A binding site built from helices, with greasy side chains lying among charged ones, poses a double problem: a partner has to cover the hydrocarbon while leaving the polar groups either paired or wet. The flagellar protein FliJ from Listeria fleischmannii offered such a site to a series of variants of a 68-residue minibinder. All structures and outcomes here were computed, and none was checked by experiment.

The target sequence: MHMHRRTPEMITREIYRISEEKYRAEQSQRKLEHLEEAFDEHIYQKDRLFGELQQTFLTGEMAYETESRVGWLKREQHLIMDKITTEREQLRQKRYLLDEQEESLYRVRRNAWKETE

The starting binder: MKERLMKRVEEIIEIAKGNPIFGDILIRLLRNVYKGLDGVEDDDPVAPIIFAYVSSFLDYVEKRLRNT

The predicted pose of the binder on its target:
């Protein structure tokens, strides 16, 4: 009933939990980096395709539809890149906080061990 | 959902092979889309916006292939 203090064993379990959370956040960040690279490649290839279409259809209904679609796609691409950037920043902040929590737990555990001697 | 979109990309690639106007540029683009979808999981936070984009993009590409 006086166990408001954490034992070294309880602190060790929390350290493992934090380490697991860090690993999952790192995996998620790597996925987003790969997705960003893939999406950049998609944008590059899409720009090549629409460049060819614009050269083929200089005037008329086909030219208008091509230009309208290019504008729409560019807006959607900005939204996707913004979402990816936001998610990467949130993961970076989460990893920083988890690193600080882990460091703090090591200090607390070291002090708890000293009190048990 | 990604599996359905990936199958759709494969189908559109076969249509594109029969239409010389768009050539290798479209086929390379569609193969890039296929590879990109494979790397996205349904539970990724970005998956819904990616899948909606790809679905809309494929609608446009298929319309153009069938009308040329």

Each step mutated the working design, meaning the best variant up to that point, and was judged against it.

Step 1 made Phe22Val in a binder loop, where the phenylalanine rested on the target's Leu53. Predicted binding was reduced. Valine touched the target's Leu49 instead, and the binder's Phe57 lost contact with target Leu73. The smaller side chain probably covered this hydrophobic patch less well.

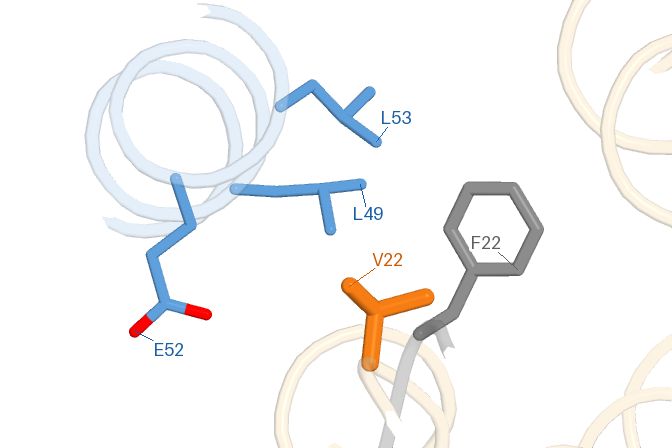
Phe22Val, with the old side chain in gray, the new one in orange, and target residues Leu49, Glu52 and Leu53 in blue. Each close-up shows one of several predicted models, with close polar atoms joined by dashes; only those that persist from model to model count as bonds in the text.

Step 2 tried Tyr53Phe in the binder's third helix. The tyrosine lay among the target's Phe39, His42, Leu73, Glu76, Gln77 and Ile80, hydrogen bonding to His42 and Gln77. The variant ranked far worse, and the model could not place it reliably. Only a hydroxyl had been removed, which suggested that its hydrogen bonding mattered.

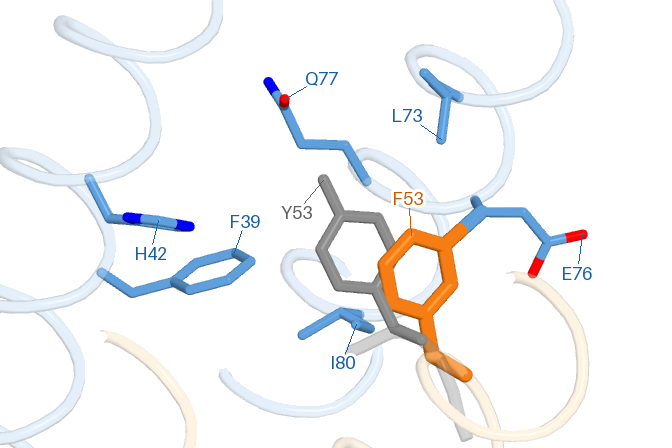
Tyr53Phe among target residues Phe39, His42, Leu73, Glu76, Gln77 and Ile80.

Step 3, Ile49Leu, altered a residue one turn earlier that leaned on the target's Leu79 and Ile80. This was predicted to strengthen binding greatly, and it became the working design. Leucine met target Ile80 and Lys83, while the binder's Ser56 gained a hydrogen bond to target Glu76 and its Arg28 no longer sat near the like-charged target Arg48. Moving the side chain's branch point may have let the whole binder settle better.

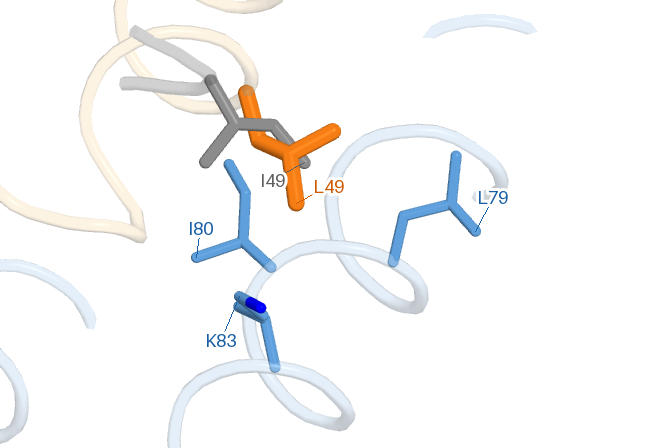
Ile49Leu beside the target's Leu79, Ile80 and Lys83.

Step 4 applied Tyr53Phe to this new background, where the tyrosine kept most of its neighbors and its hydrogen bond to target His42. By the model, the result was far less likely to bind. No dependable arrangement emerged, again pointing to the hydroxyl.

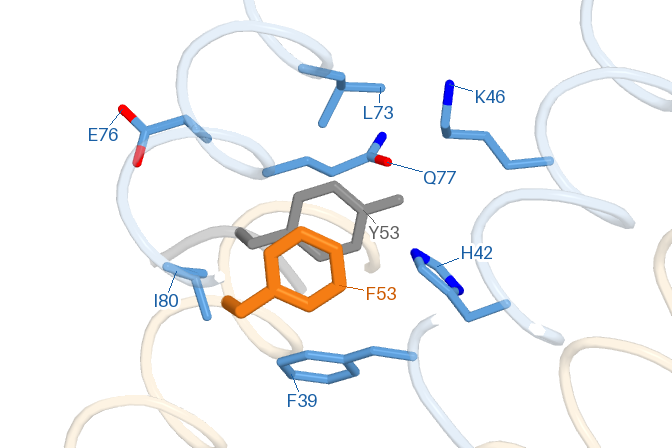
Tyr53Phe with target residues including Phe39, His42 and Lys46.

In step 5, Gly36Leu added a side chain to the binder's second helix, at a spot with no consistent target contact. Predicted binding was essentially unchanged, and the mutation was set aside. Leucine did reach the target's Ala38 and Phe39, so the contacts left the lack of benefit unexplained.

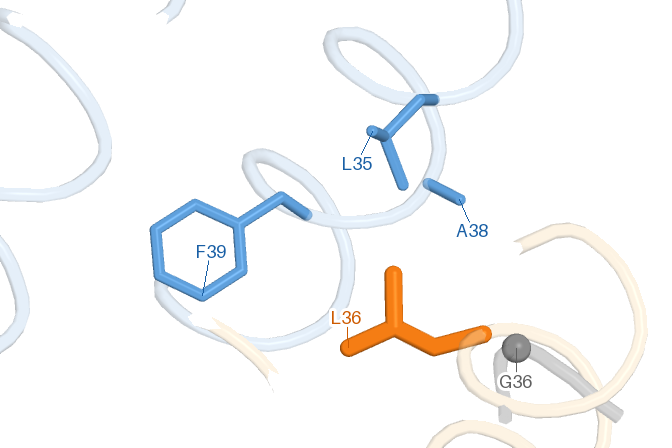
Gly36Leu near the target's Leu35, Ala38 and Phe39.

Step 6 was Ala52Pro/Tyr53His, both in the third helix. The alanine only grazed target Glu76, while the tyrosine filled the site around target His42. The pair ranked far worse and gave no trustworthy complex. Proline may have disrupted the helix, and histidine may have been too short to replace tyrosine, but their effects could not be separated.

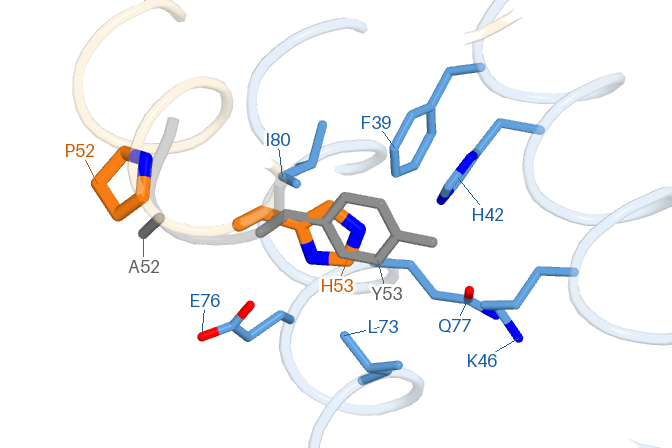
Ala52Pro/Tyr53His with target residues including His42, Glu76 and Ile80.

Step 7 introduced Phe57Arg, replacing a third-helix ring that lay against the target's His42, Lys46 and Phe50. The variant was expected to be a much weaker binder, and its placement was uncertain. A positive charge was probably ill suited to a partly hydrophobic spot beside a lysine.

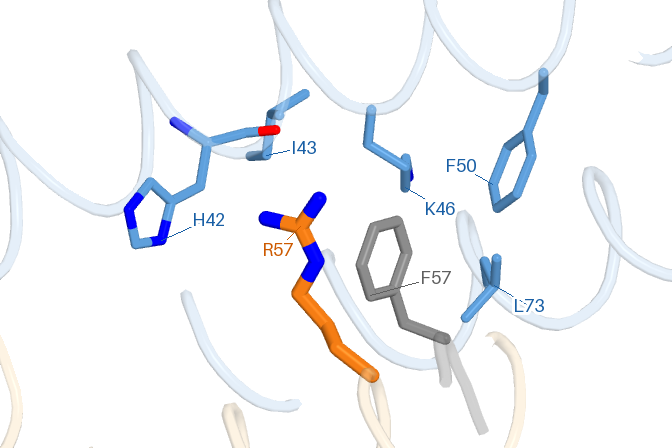
Phe57Arg beside the target's His42, Ile43, Lys46, Phe50 and Leu73.

Step 8, Leu49His, changed the binder leucine that touched target Ile80 and Lys83. Predicted binding was sharply reduced. Histidine kept only Lys83, the bond from binder Ser56 to target Glu76 disappeared, and binder Arg28 again approached target Arg48. The polar ring seemed a poor partner for Ile80.

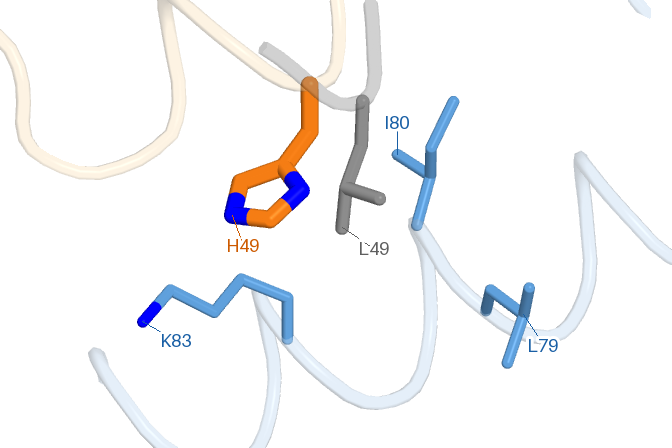
Leu49His next to target residues Leu79, Ile80 and Lys83.

Step 9 made Ser56Phe in the third helix, where the serine hydrogen bonded to target Glu76. It ranked far worse, even though the ring reached the target's Arg69, Trp72 and Leu73. The added packing apparently could not pay for putting bulk in place of a small polar group.

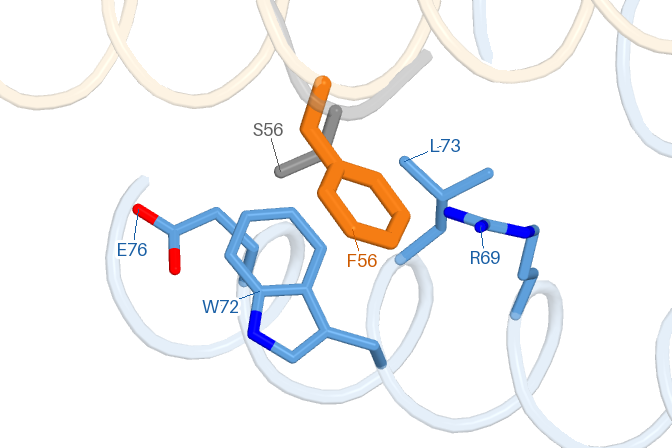
Ser56Phe among the target's Arg69, Trp72, Leu73 and Glu76.

Step 10 combined Tyr53Gln/Arg64Val. The tyrosine was bonded to target His42, and the arginine, farther along the same helix, touched target Leu53. Together they were predicted to weaken binding greatly. Glutamine retained only target Glu76 and Ile80, while valine contacted the target's Leu53 and Phe57. Losing the tyrosine was a plausible cause, though this pair could not establish it.

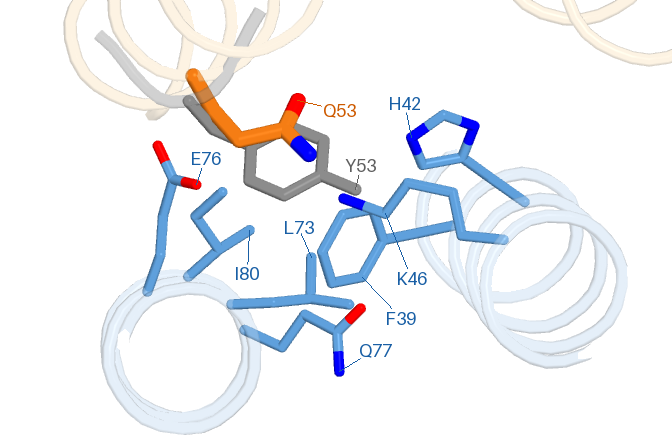
Tyr53Gln from the double mutant, with target residues including His42, Glu76 and Ile80.

Step 11 tested Tyr53Gln alone, replacing the ring that sat among target Phe39, His42 and Leu73. The design was far less likely to bind, by the model, which found no convincing fit. Glutamine was therefore enough to do the damage, presumably because a flexible amide lacks tyrosine's shape and reach.

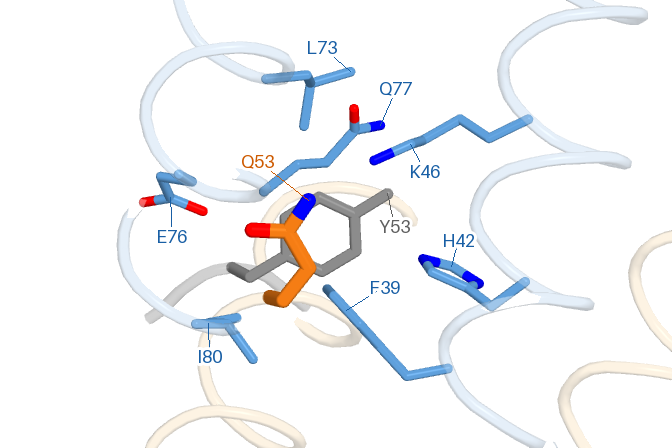
Tyr53Gln alone, with target residues including Phe39, His42 and Leu73.

Step 12, Glu41Leu/Lys63Arg, involved salt bridges at opposite ends of the site: the binder's loop residue Glu41 paired with target Lys31, and its third-helix Lys63 with target Glu65. Predicted binding was greatly reduced. Leucine touched Lys31 without offsetting its charge, while arginine kept the Glu65 bridge but came close to target Arg69. Either electrostatic change could have been responsible.

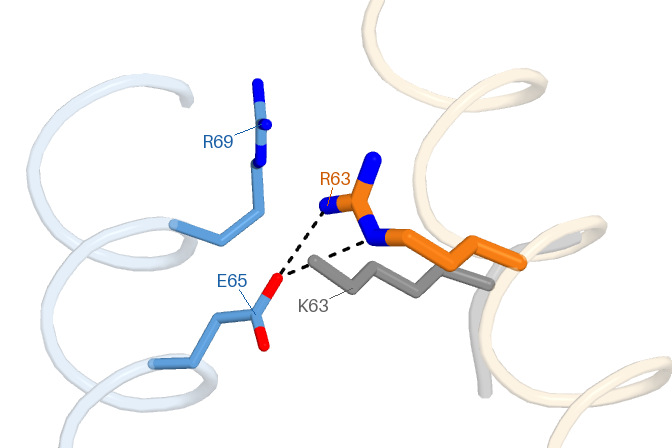
Lys63Arg near the target's Glu65 and Arg69.

Step 13 brought Leu29Ser to the second helix, where the leucine lay against target His42 and Lys46. A much weaker binder was expected. That packing gave way to a backbone hydrogen bond with target Gln45, likely poor compensation for the lost hydrophobic cover.

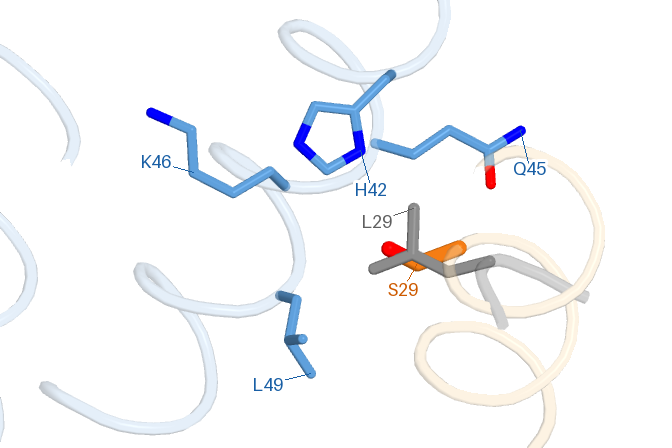
Leu29Ser with target residues His42, Gln45, Lys46 and Leu49.

Step 14 tried Phe57Ile on the binder ring that contacted target His42, Lys46 and Phe50. Predicted binding improved, and this became the working design. Isoleucine touched target Leu73 instead, the binder's Ile25 gained target Glu52 and Leu53, and its Phe22 moved to the target's Phe57. A smaller but still nonpolar residue may have allowed the helices to reseat.

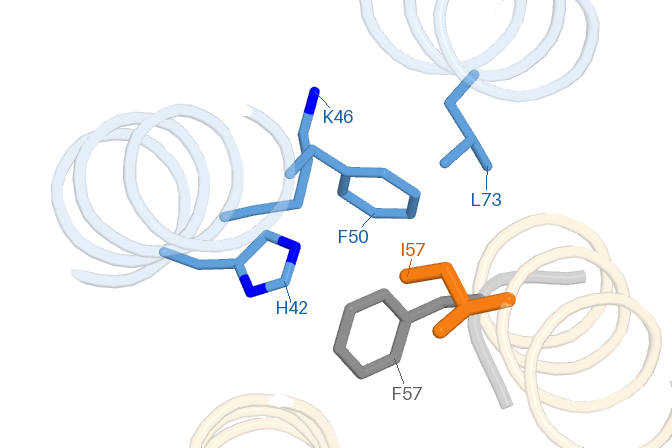
Phe57Ile among the target's His42, Lys46, Phe50 and Leu73.

Step 15 was Leu29Gln/Thr68Tyr. The leucine now rested on target Lys46, Leu49 and Phe50, and the threonine at the binder's tail just brushed target Met62. The variant ranked far worse. Glutamine kept target Leu49 and hydrogen bonded to target Glu52, while tyrosine found no lasting contact. The result fitted a preference for hydrocarbon at binder position 29, although the tail mutation may have contributed.

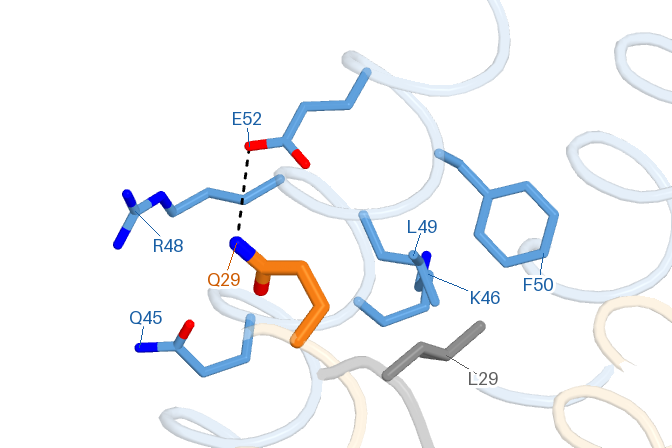
Leu29Gln with target residues including Lys46, Leu49, Phe50 and Glu52.

In step 16, Ser56Tyr replaced a serine that by then hydrogen bonded to the target's Arg69 and Glu76. It was predicted to weaken binding severely, and no reliable complex formed in the model. As with phenylalanine, a large ring probably did not suit this position, even with a hydroxyl attached.

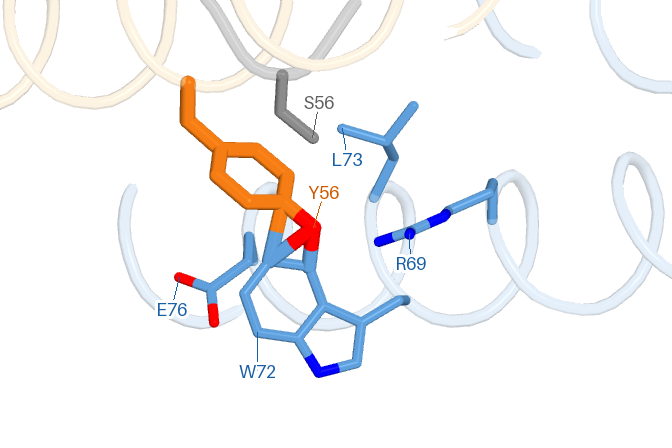
Ser56Tyr beside target residues Arg69, Trp72, Leu73 and Glu76.

Step 17 made Ile25Gln/Leu26Gln in the second helix. The isoleucine touched the target's Leu49, Glu52 and Leu53, and the leucine shared Leu53. By the model, binding became far less likely. Binder Gln25 hydrogen bonded to target Glu52 and binder Gln26 touched target Leu49, but neither covered Leu53. The binder's Arg28 also lost its salt bridge to Glu52. Together, the amides seemed too polar for this leucine patch.

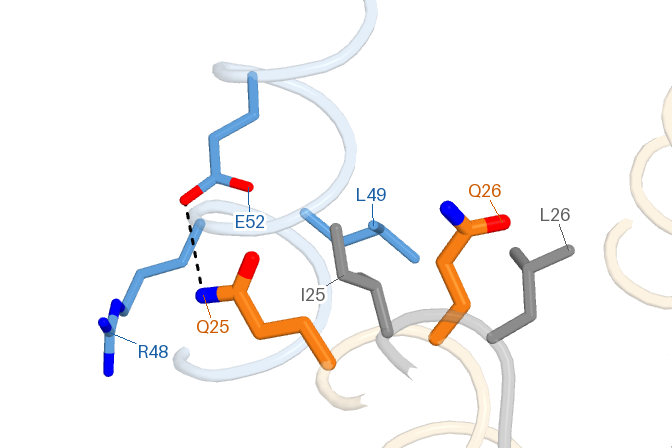
Ile25Gln/Leu26Gln near target Arg48, Leu49 and Glu52, with the old binder overlaid on the new pose.

Step 18 combined Gly36Leu/Arg64Ala. The glycine had no regular partner, while the arginine lay on the target's Phe57 and formed a salt bridge with its Glu65. The variant was expected to be a stronger binder, and both mutations were kept. Leucine covered target Phe39 and His42, alanine met target Phe57 and Met62, and binder Lys63 gained a bridge to target Glu61. Better nonpolar packing may explain the gain. Gly36Leu had been neutral alone, but on a different background, so neither mutation could take sole credit.

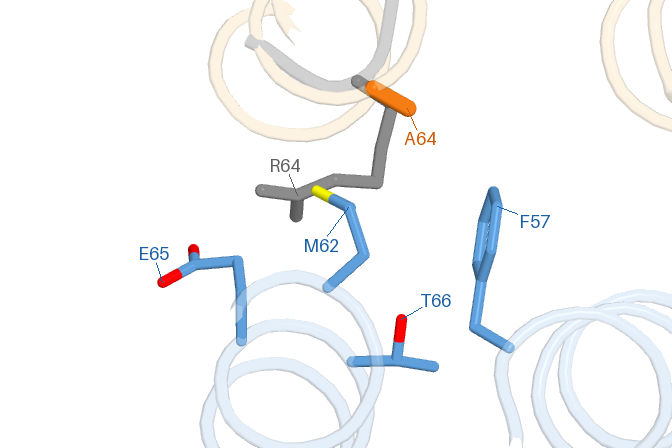
Arg64Ala with the target's Phe57, Met62, Glu65 and Thr66.

The best design overall thus carried Gly36Leu/Ile49Leu/Phe57Ile/Arg64Ala. It ranked far better than the start, and its interface was modelled with confidence.

Its sequence: MKERLMKRVEEIIEIAKGNPIFGDILIRLLRNVYKLLDGVEDDDPVAPLIFAYVSSILDYVEKALRNT

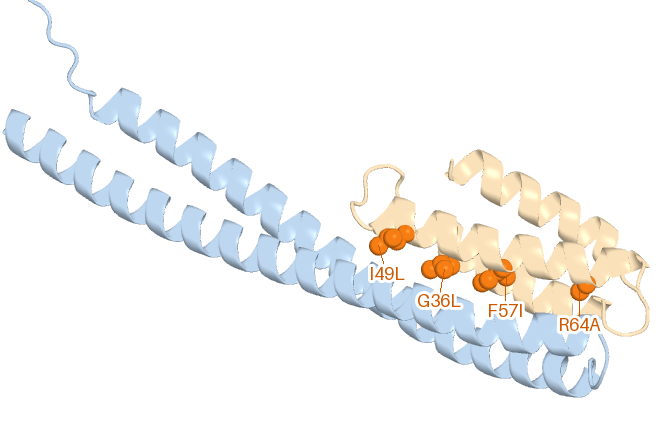
The final complex, with the target in pale blue, the binder in pale orange, and side chains that differ from the start as orange spheres.

The predictions favored a binder anchored by Tyr53, its ring packed among the target's Phe39, Leu73 and Ile80 and its hydroxyl available to target His42. On the same binder helix, they preferred leucine at 49, against target Ile80 and Lys83, isoleucine at 57, against target Leu73, and a small, polar serine at 56. The binder's Tyr60 also made broad contact, though it was never varied.

Alongside that helix, the model favored a hydrophobic strip of binder Phe22, Ile25, Leu26 and Leu29, covering the target from Lys46 to Phe57. Leucine at binder position 36 and alanine at 64 were favored as a pair, with binder Lys63 meeting the target's Glu61 and Glu65 at the edge. The predictions argued against phenylalanine, histidine or glutamine at binder position 53, aromatic bulk at 56, histidine at 49, arginine at 57, and shrinking the hydrophobic strip or making it polar, even when the replacement made new contacts.